User: Which surface of this Sphingomonas phosphohydrolase does the nanobody cover?

Target: MTEPSYDACIVDAELRARAAYAAPDRHYHDERHLEDCLRELDWVHGLGGGETRLLKWAILWHDAVYEPGRADNEDKSAELAMMELERCGIAAADAAEVARLIRLTADHRAEDGDRLGQLLVSIDLAILGADPSRYADYVAAVRKEYAAVDDDGWKNGRTRVLRQLLDADAIYPHPEFRSRLERQARANIQAELAALEA

Starting nanobody: QVQLQESGGGLVQPGGSLRLSCAASGFTFGIVVMSWVRQAPGEGREWVSAIILRSGFIYYADSVKGRFTIARDNVKNTLYLLMDSLKSDDTAVYYCARFDLKPGTGTLKYIWGQGTQVTVSS

Predicted complex (target, then binder):
Amino acid sequence: MTEPSYDACIVDAELRARAAYAAPDRHYHDERHLEDCLRELDWVHGLGGGETRLLKWAILWHDAVYEPGRADNEDKSAELAMMELERCGIAAADAAEVARLIRLTADHRAEDGDRLGQLLVSIDLAILGADPSRYADYVAAVRKEYAAVDDDGWKNGRTRVLRQLLDADAIYPHPEFRSRLERQARANIQAELAALEA
Amino acid sequence: QVQLQESGGGLVQPGGSLRLSCAASGFTFGIVVMSWVRQAPGEGREWVSAIILRSGFIYYADSVKGRFTIARDNVKNTLYLLMDSLKSDDTAVYYCARFDLKPGTGTLKYIWGQGTQVTVSS
Repeated sequence: MTEPSYDACIVDAELRARAAYAAPDRHYHDERHLEDCLRELDWVHGLGGGETRLLKWAILWHDAVYEPGRADNEDKSAELAMMELERCGIAAADAAEVARLIRLTADHRAEDGDRLGQLLVSIDLAILGADPSRYADYVAAVRKEYAAVDDDGWKNGRTRVLRQLLDADAIYPHPEFRSRLERQARANIQAELAALEA
Repeated sequence: QVQLQESGGGLVQPGGSLRLSCAASGFTFGIVVMSWVRQAPGEGREWVSAIILRSGFIYYADSVKGRFTIARDNVKNTLYLLMDSLKSDDTAVYYCARFDLKPGTGTLKYIWGQGTQVTVSS
């Protein structure tokens, strides 16, 4: 078997990352989530081609490893991305930057001045600012992924995550996402918290 | 045991058409990427087209977009590549390939067919 060329290696790795989102046990962290993130990237202005490529790779791999309730999903996804990109001959610095970006999706925080991190985190969280019907579908889908967790465990864990998001000065670290989505995201989260506490 | 067998290659004039077939035997589908990959003499491999069978996501290389169509017949367990408007640059051996993905486990290696020659002669 002949080794693939550089371009062929990347195309193959990207296809395999995408296929992970097609798994039957993925109800939210599936191909729709991936496509929504890629669509958000398509609307971002002012990116160079290299930056766009790094963000595309970060999006493709950020949930490639996903088992509900594990603390290391993002770290394992970052490790997989770095391994695949380096195997294909991508410079170590670029592979490390993709891995760094993916790891930011664990706590969804990016520093001032970290434009790519702010973009990736905001893209990943865009669902929170969706219209209420789409938000409800997202919540139901995540509940399904956590089917092994009983209702009390779900309520306690979900409440904690939602309160952490509301406690932040801004849910969206990127200003354009904040301007567009912050108000609706806070409304959606507050409505969900009220429903969980009823 | 999974095996892939390509057919449908041959000699064709520029602008002509061919349909490649990849007959699959001995397997059931899951989270599977099926691909058409080509290699010209002295060149590296190029992923021409691929499909993720469960979702229907389709990839085409820029060099073939609008000219090639990937399709699948689940009843016959066969993958097709319809090639229209063929150019001399399309001359290559075309391989069918399969990659199985299992959630949360290691990657299975690719399963490759033997290849079928396509020659576009001016």

Expert: It mainly covers the target helix carrying Val11, Asp12, Leu15, Arg16, Arg18 and Ala19, plus flanking loops and Glu31. All structures and outcomes here are computed, not measured, so real binding may differ. Numbering is sequential along each chain, not an antibody scheme. Each round is compared with the parent sequence, the best design so far.

User: What do p.Arg54Tyr and p.Tyr110Val do to the binder?

Expert: In CDR2, Arg54 hydrogen-bonds to the target's Ala22 backbone and rests against Pro24; in CDR3, Tyr110 hydrogen-bonds to target Asp12. Predicted affinity is far lower with these mutations. No reliable pose emerges, perhaps because both bonds are lost, though the two effects cannot be separated.

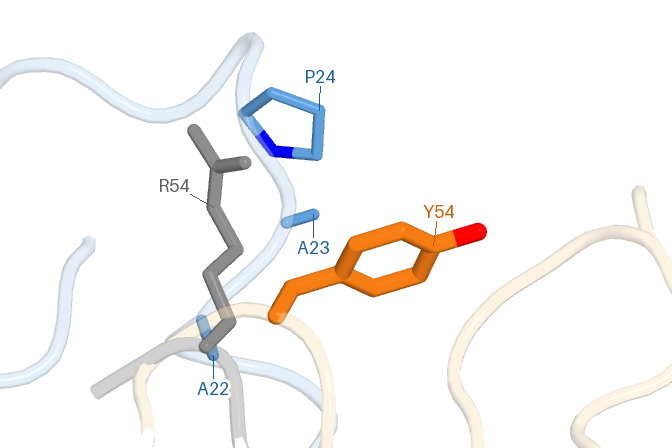
Binder p.Arg54Tyr near target Ala22 and Pro24, with the old side chain gray, the new orange and target residues blue. Throughout, dashed lines are the polar contacts of just the one model drawn; the description keeps to bonds found in a majority of the models.

User: What about p.Ser55Asn with p.Leu101Val?

Expert: CDR2's Ser55 hydrogen-bonds to target Glu31, and CDR3's Leu101 covers target Ala19 and Ala20. The pair ranks far lower, and its placement is uncertain. Asparagine may misalign the bond, or valine may fall short of the alanines.

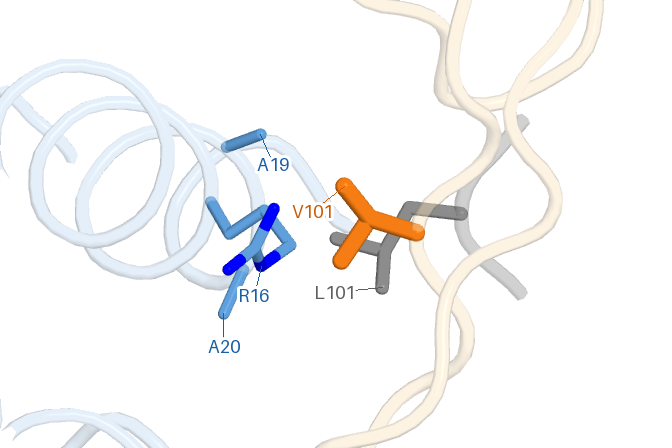
Binder p.Leu101Val beside target Arg16, Ala19 and Ala20.

User: And p.Val33Thr?

Expert: Val33, in CDR1, only grazes target Leu15 and Ala19. The calculation strongly disfavors the mutation and yields no dependable pose. Threonine is similar in size, so its hydroxyl probably suits this nonpolar spot poorly.

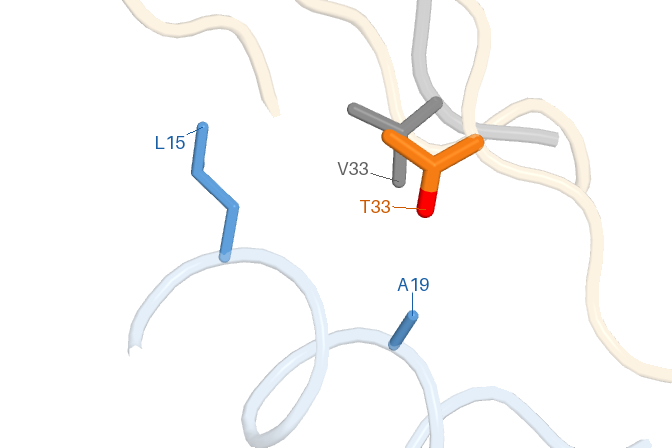
Binder p.Val33Thr near target Leu15 and Ala19.

User: How does p.Phe57Tyr fare?

Expert: CDR2's Phe57 lies against target Leu15 and Arg18. Predicted affinity is higher with tyrosine, which joins the parent sequence. The ring touches the same residues, so the contacts do not explain the gain.

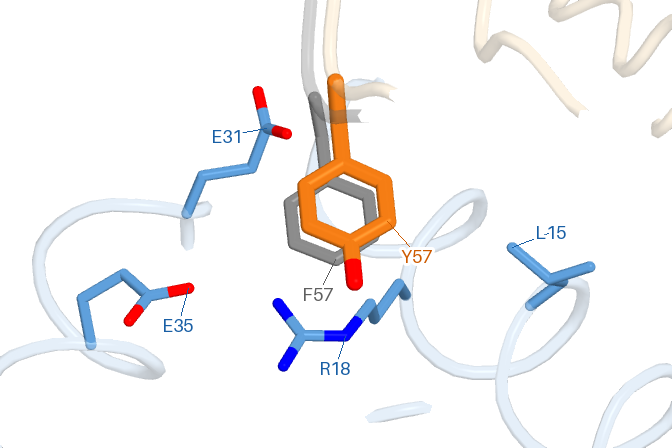
Binder p.Phe57Tyr with target Leu15, Arg18, Glu31 and Glu35.

User: What about p.Tyr57Ala with p.Leu108Asp?

Expert: Binder Tyr57 meets target Leu15 and Arg18, while CDR3's Leu108 has no consistent partner. The modelled interaction gets weaker. Ala57 just brushes target Glu31, Asp108 sits near target Glu84, and the pose shifts, separating binder Tyr59 from target Val11. Lost ring packing and repulsion between the acids may both contribute.

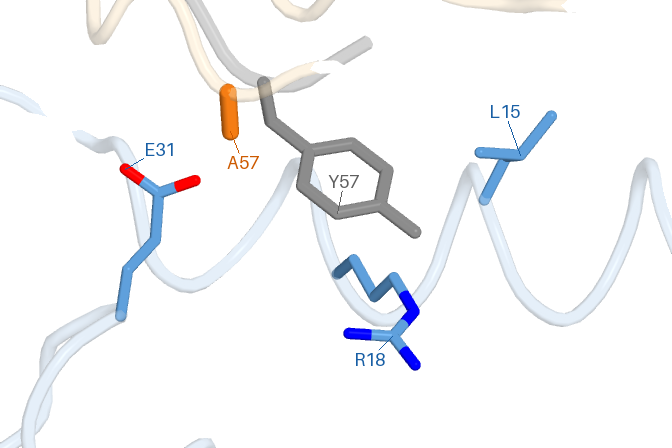
Binder p.Tyr57Ala with target Leu15, Arg18 and Glu31.

User: And p.Tyr59Ile with p.Tyr110Leu?

Expert: CDR2's Tyr59 covers target Val11 and Leu15; binder Tyr110 bonds to target Asp12 and touches Arg16. This variant ranks far lower, with no trustworthy pose. Both replacements lack the ring and hydroxyl, which likely costs packing and the hydrogen bond.

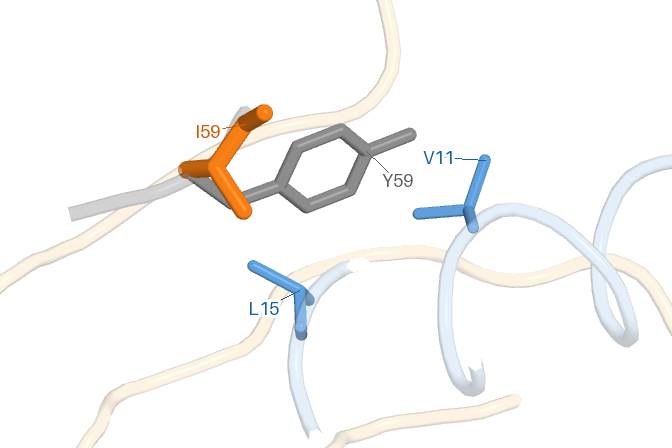
Binder p.Tyr59Ile beside target Val11 and Leu15.

User: What does p.Phe99Glu do?

Expert: CDR3's Phe99 leans on target Arg16. Predicted affinity is much lower with glutamate, and the pose is unresolved. An acid could pair with arginine, but partly burying it near target Asp12 may cost more than it returns.

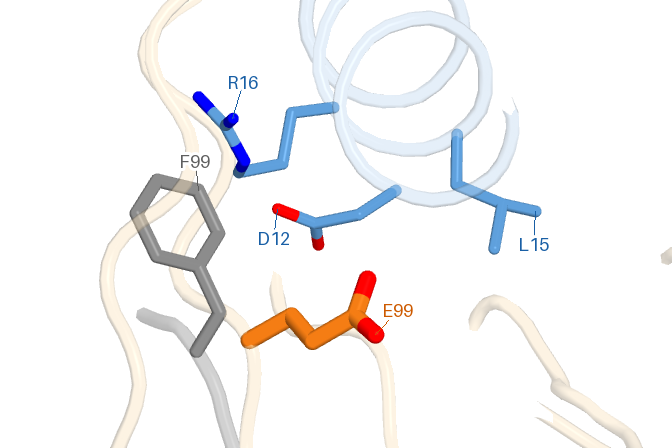
Binder p.Phe99Glu, laid onto the parent's pose, near target Asp12, Leu15 and Arg16.

User: How about p.Ala50Trp with p.Tyr57Glu?

Expert: Both CDR2 residues touch target Leu15, and Tyr57 also meets target Arg18. The pair is heavily disfavored by the calculation, which cannot place it reliably. Tryptophan may crowd the leucine, while glutamate removes a broad packing surface.

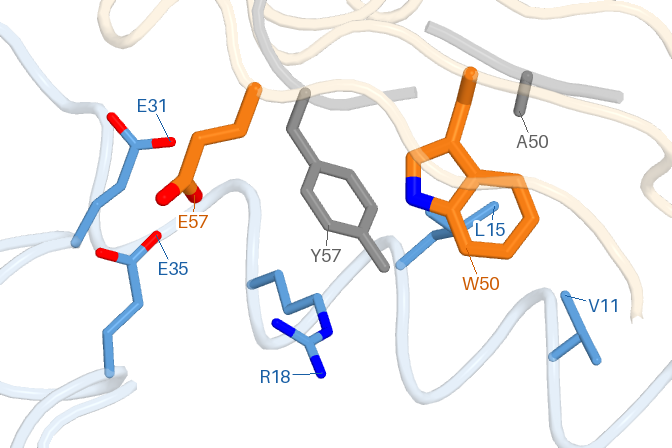
Binder p.Ala50Trp and p.Tyr57Glu around target Val11, Leu15 and Arg18.

User: And p.Arg54Leu with p.Leu108Arg?

Expert: Binder Arg54 engages the target's Ala22 backbone and Pro24; binder Leu108 has no regular contact. The result ranks lower. Leu54 still touches Pro24 but cannot make the hydrogen bond. Arg108 forms a salt bridge with target Asp12, yet lies against target Arg16 and near Arg87. The lost bond or charge repulsion may outweigh that bridge.

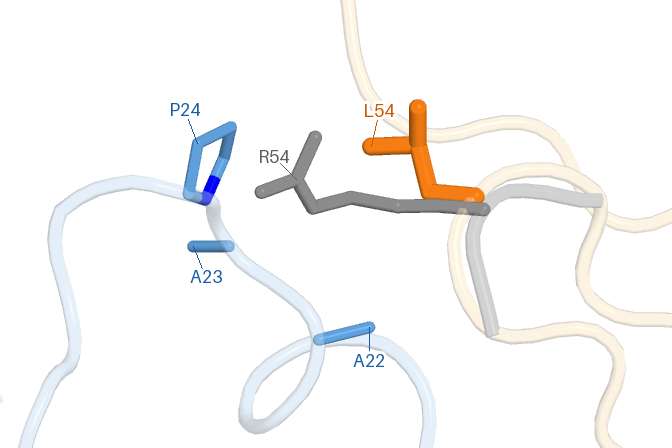
Binder p.Arg54Leu beside target Ala22, Ala23 and Pro24.

User: What follows from p.Ile52Asn with p.Leu108Val?

Expert: CDR2's Ile52 nestles against target Arg18 and Ala19, while binder Leu108 lacks a steady partner. The modelled interaction gets far weaker, leaving no clear pose. A polar amide at a nonpolar contact is a plausible cause, though this round does not isolate it.

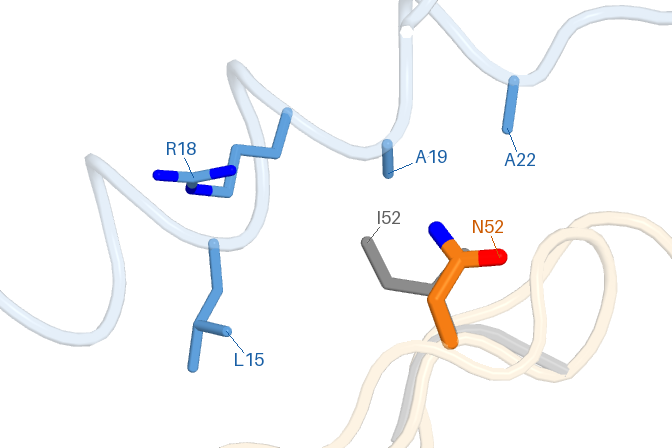
Binder p.Ile52Asn, laid onto the parent's pose, near target Arg18 and Ala19.

User: What about p.Phe99Arg with p.Leu108Tyr?

Expert: Of these binder residues, only Phe99 consistently touches the target, at Arg16. Predicted affinity is far lower for the pair. Arg99 makes a salt bridge with target Asp12 but presses against the like-charged Arg16. Tyr108 touches Arg16 and hydrogen-bonds to its backbone. Repulsion or charge burial at position 99 may outweigh the added bonds.

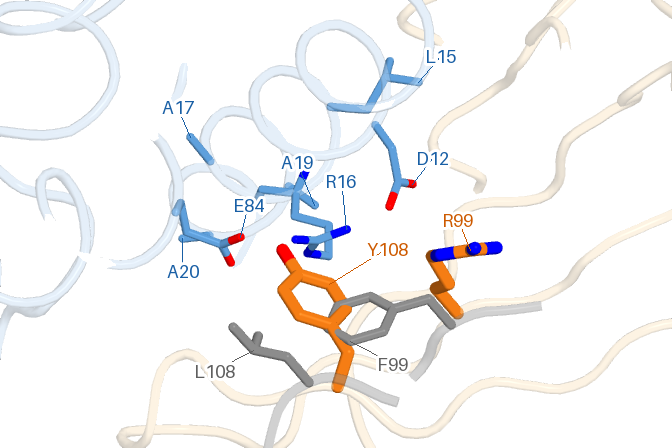
Binder p.Phe99Arg and p.Leu108Tyr around target Asp12 and Arg16.

User: And p.Ile52Val?

Expert: Binder Ile52 sits against target Arg18 and Ala19. Valine ranks far lower and gives no convincing pose. It is still nonpolar but one carbon smaller, suggesting that reach matters here.

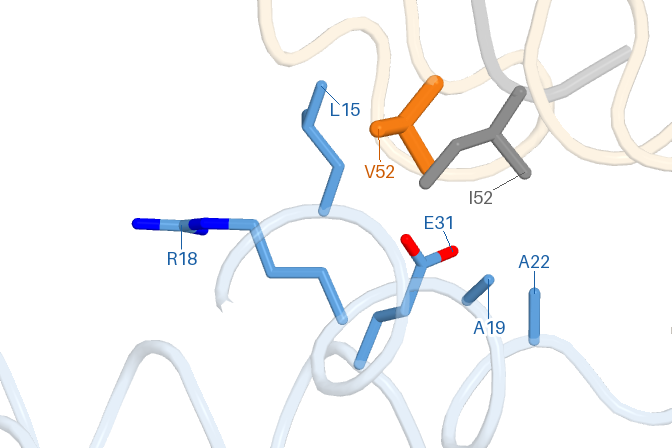
Binder p.Ile52Val near target Leu15, Arg18 and Ala19.

User: How do p.Phe29Ser and p.Phe99Leu fare?

Expert: CDR1's Phe29 has no lasting target contact, and binder Phe99 rests on target Arg16. The calculation favors the pair, so both enter the parent sequence. Leu99 keeps the Arg16 contact, and Ser29 gains none. Binder Ser55 now packs against target Glu31, while binder Ile31 and Leu101 lose some packing. Leucine may fit more easily, but the contacts neither explain the gain nor single out one mutation.

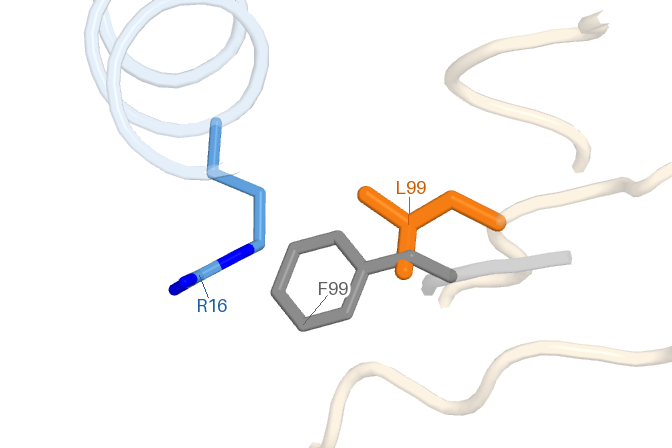
Binder p.Phe99Leu beside target Arg16.

User: What about p.Gly106Phe with p.Leu108Tyr?

Expert: Neither original CDR3 residue touches the target consistently. The modelled interaction gets stronger, and both mutations are carried forward. Phe106 reaches target Arg16, Ala20, Ala64 and Leu80, while Tyr108 lies against Arg16. Binder Ile31 regains target Ala19 and Ala23. The rings probably help by burying more surface without adding charge, though their separate shares are unknown.

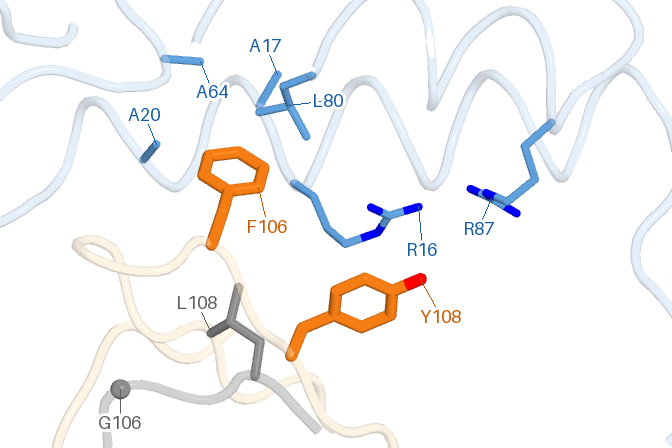
Binder p.Gly106Phe and p.Leu108Tyr near target Arg16, Ala20, Ala64 and Leu80, with the old binder laid onto the new pose.

User: And p.Tyr57Phe?

Expert: Binder Tyr57 now rests on target Arg18. Predicted affinity is essentially unchanged, so the parent sequence keeps tyrosine. Phenylalanine makes the same contact, suggesting that the ring does the work and the hydroxyl's earlier benefit depends on the surrounding sequence.

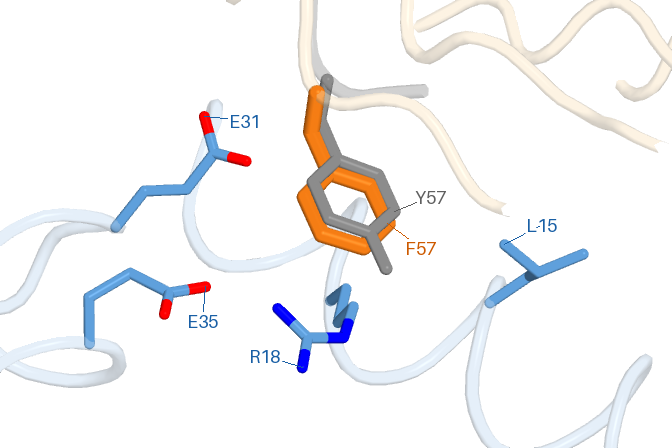
Binder p.Tyr57Phe with target Leu15, Arg18, Glu31 and Glu35.

User: Which design ranks highest overall?

Expert: The one carrying p.Phe29Ser, p.Phe57Tyr, p.Phe99Leu, p.Gly106Phe and p.Leu108Tyr. It ranks far above the start, with a confidently predicted interface.

Its sequence: QVQLQESGGGLVQPGGSLRLSCAASGFTSGIVVMSWVRQAPGEGREWVSAIILRSGYIYYADSVKGRFTIARDNVKNTLYLLMDSLKSDDTAVYYCARLDLKPGTFTYKYIWGQGTQVTVSS

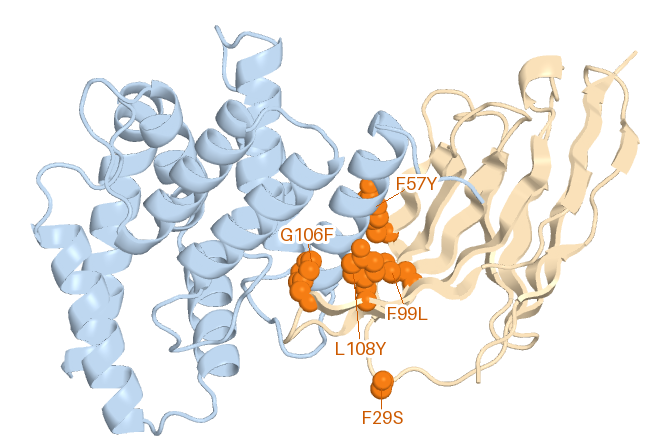
The final complex, with the target pale blue, the binder pale orange and side chains that differ from the start as orange spheres.

User: What does this target want from a binder?

Expert: The predictions favor closely fitted, largely nonpolar cover of the helix. Binder Trp47 in the framework, small Ala50 and aromatic Tyr59 surround target Val11 and Leu15. Isoleucine at binder position 52, an aromatic ring at 57 and leucine at 101 cover target Arg18 to Ala20. Around target Arg16, the favored binder combination is uncharged: Leu99, Phe106 and Tyr108. Binder Arg54, Ser55 and Tyr110 supply hydrogen bonds to the target's Ala22 backbone, Glu31 and Asp12, respectively.

Single mutations argue against threonine at binder position 33, valine at 52 and glutamate at 99. Paired mutations suggest, less certainly, avoiding bulk at 50, arginine at 99, either charge at 108, and loss of the rings at 57 and 59 or of those hydrogen bonds.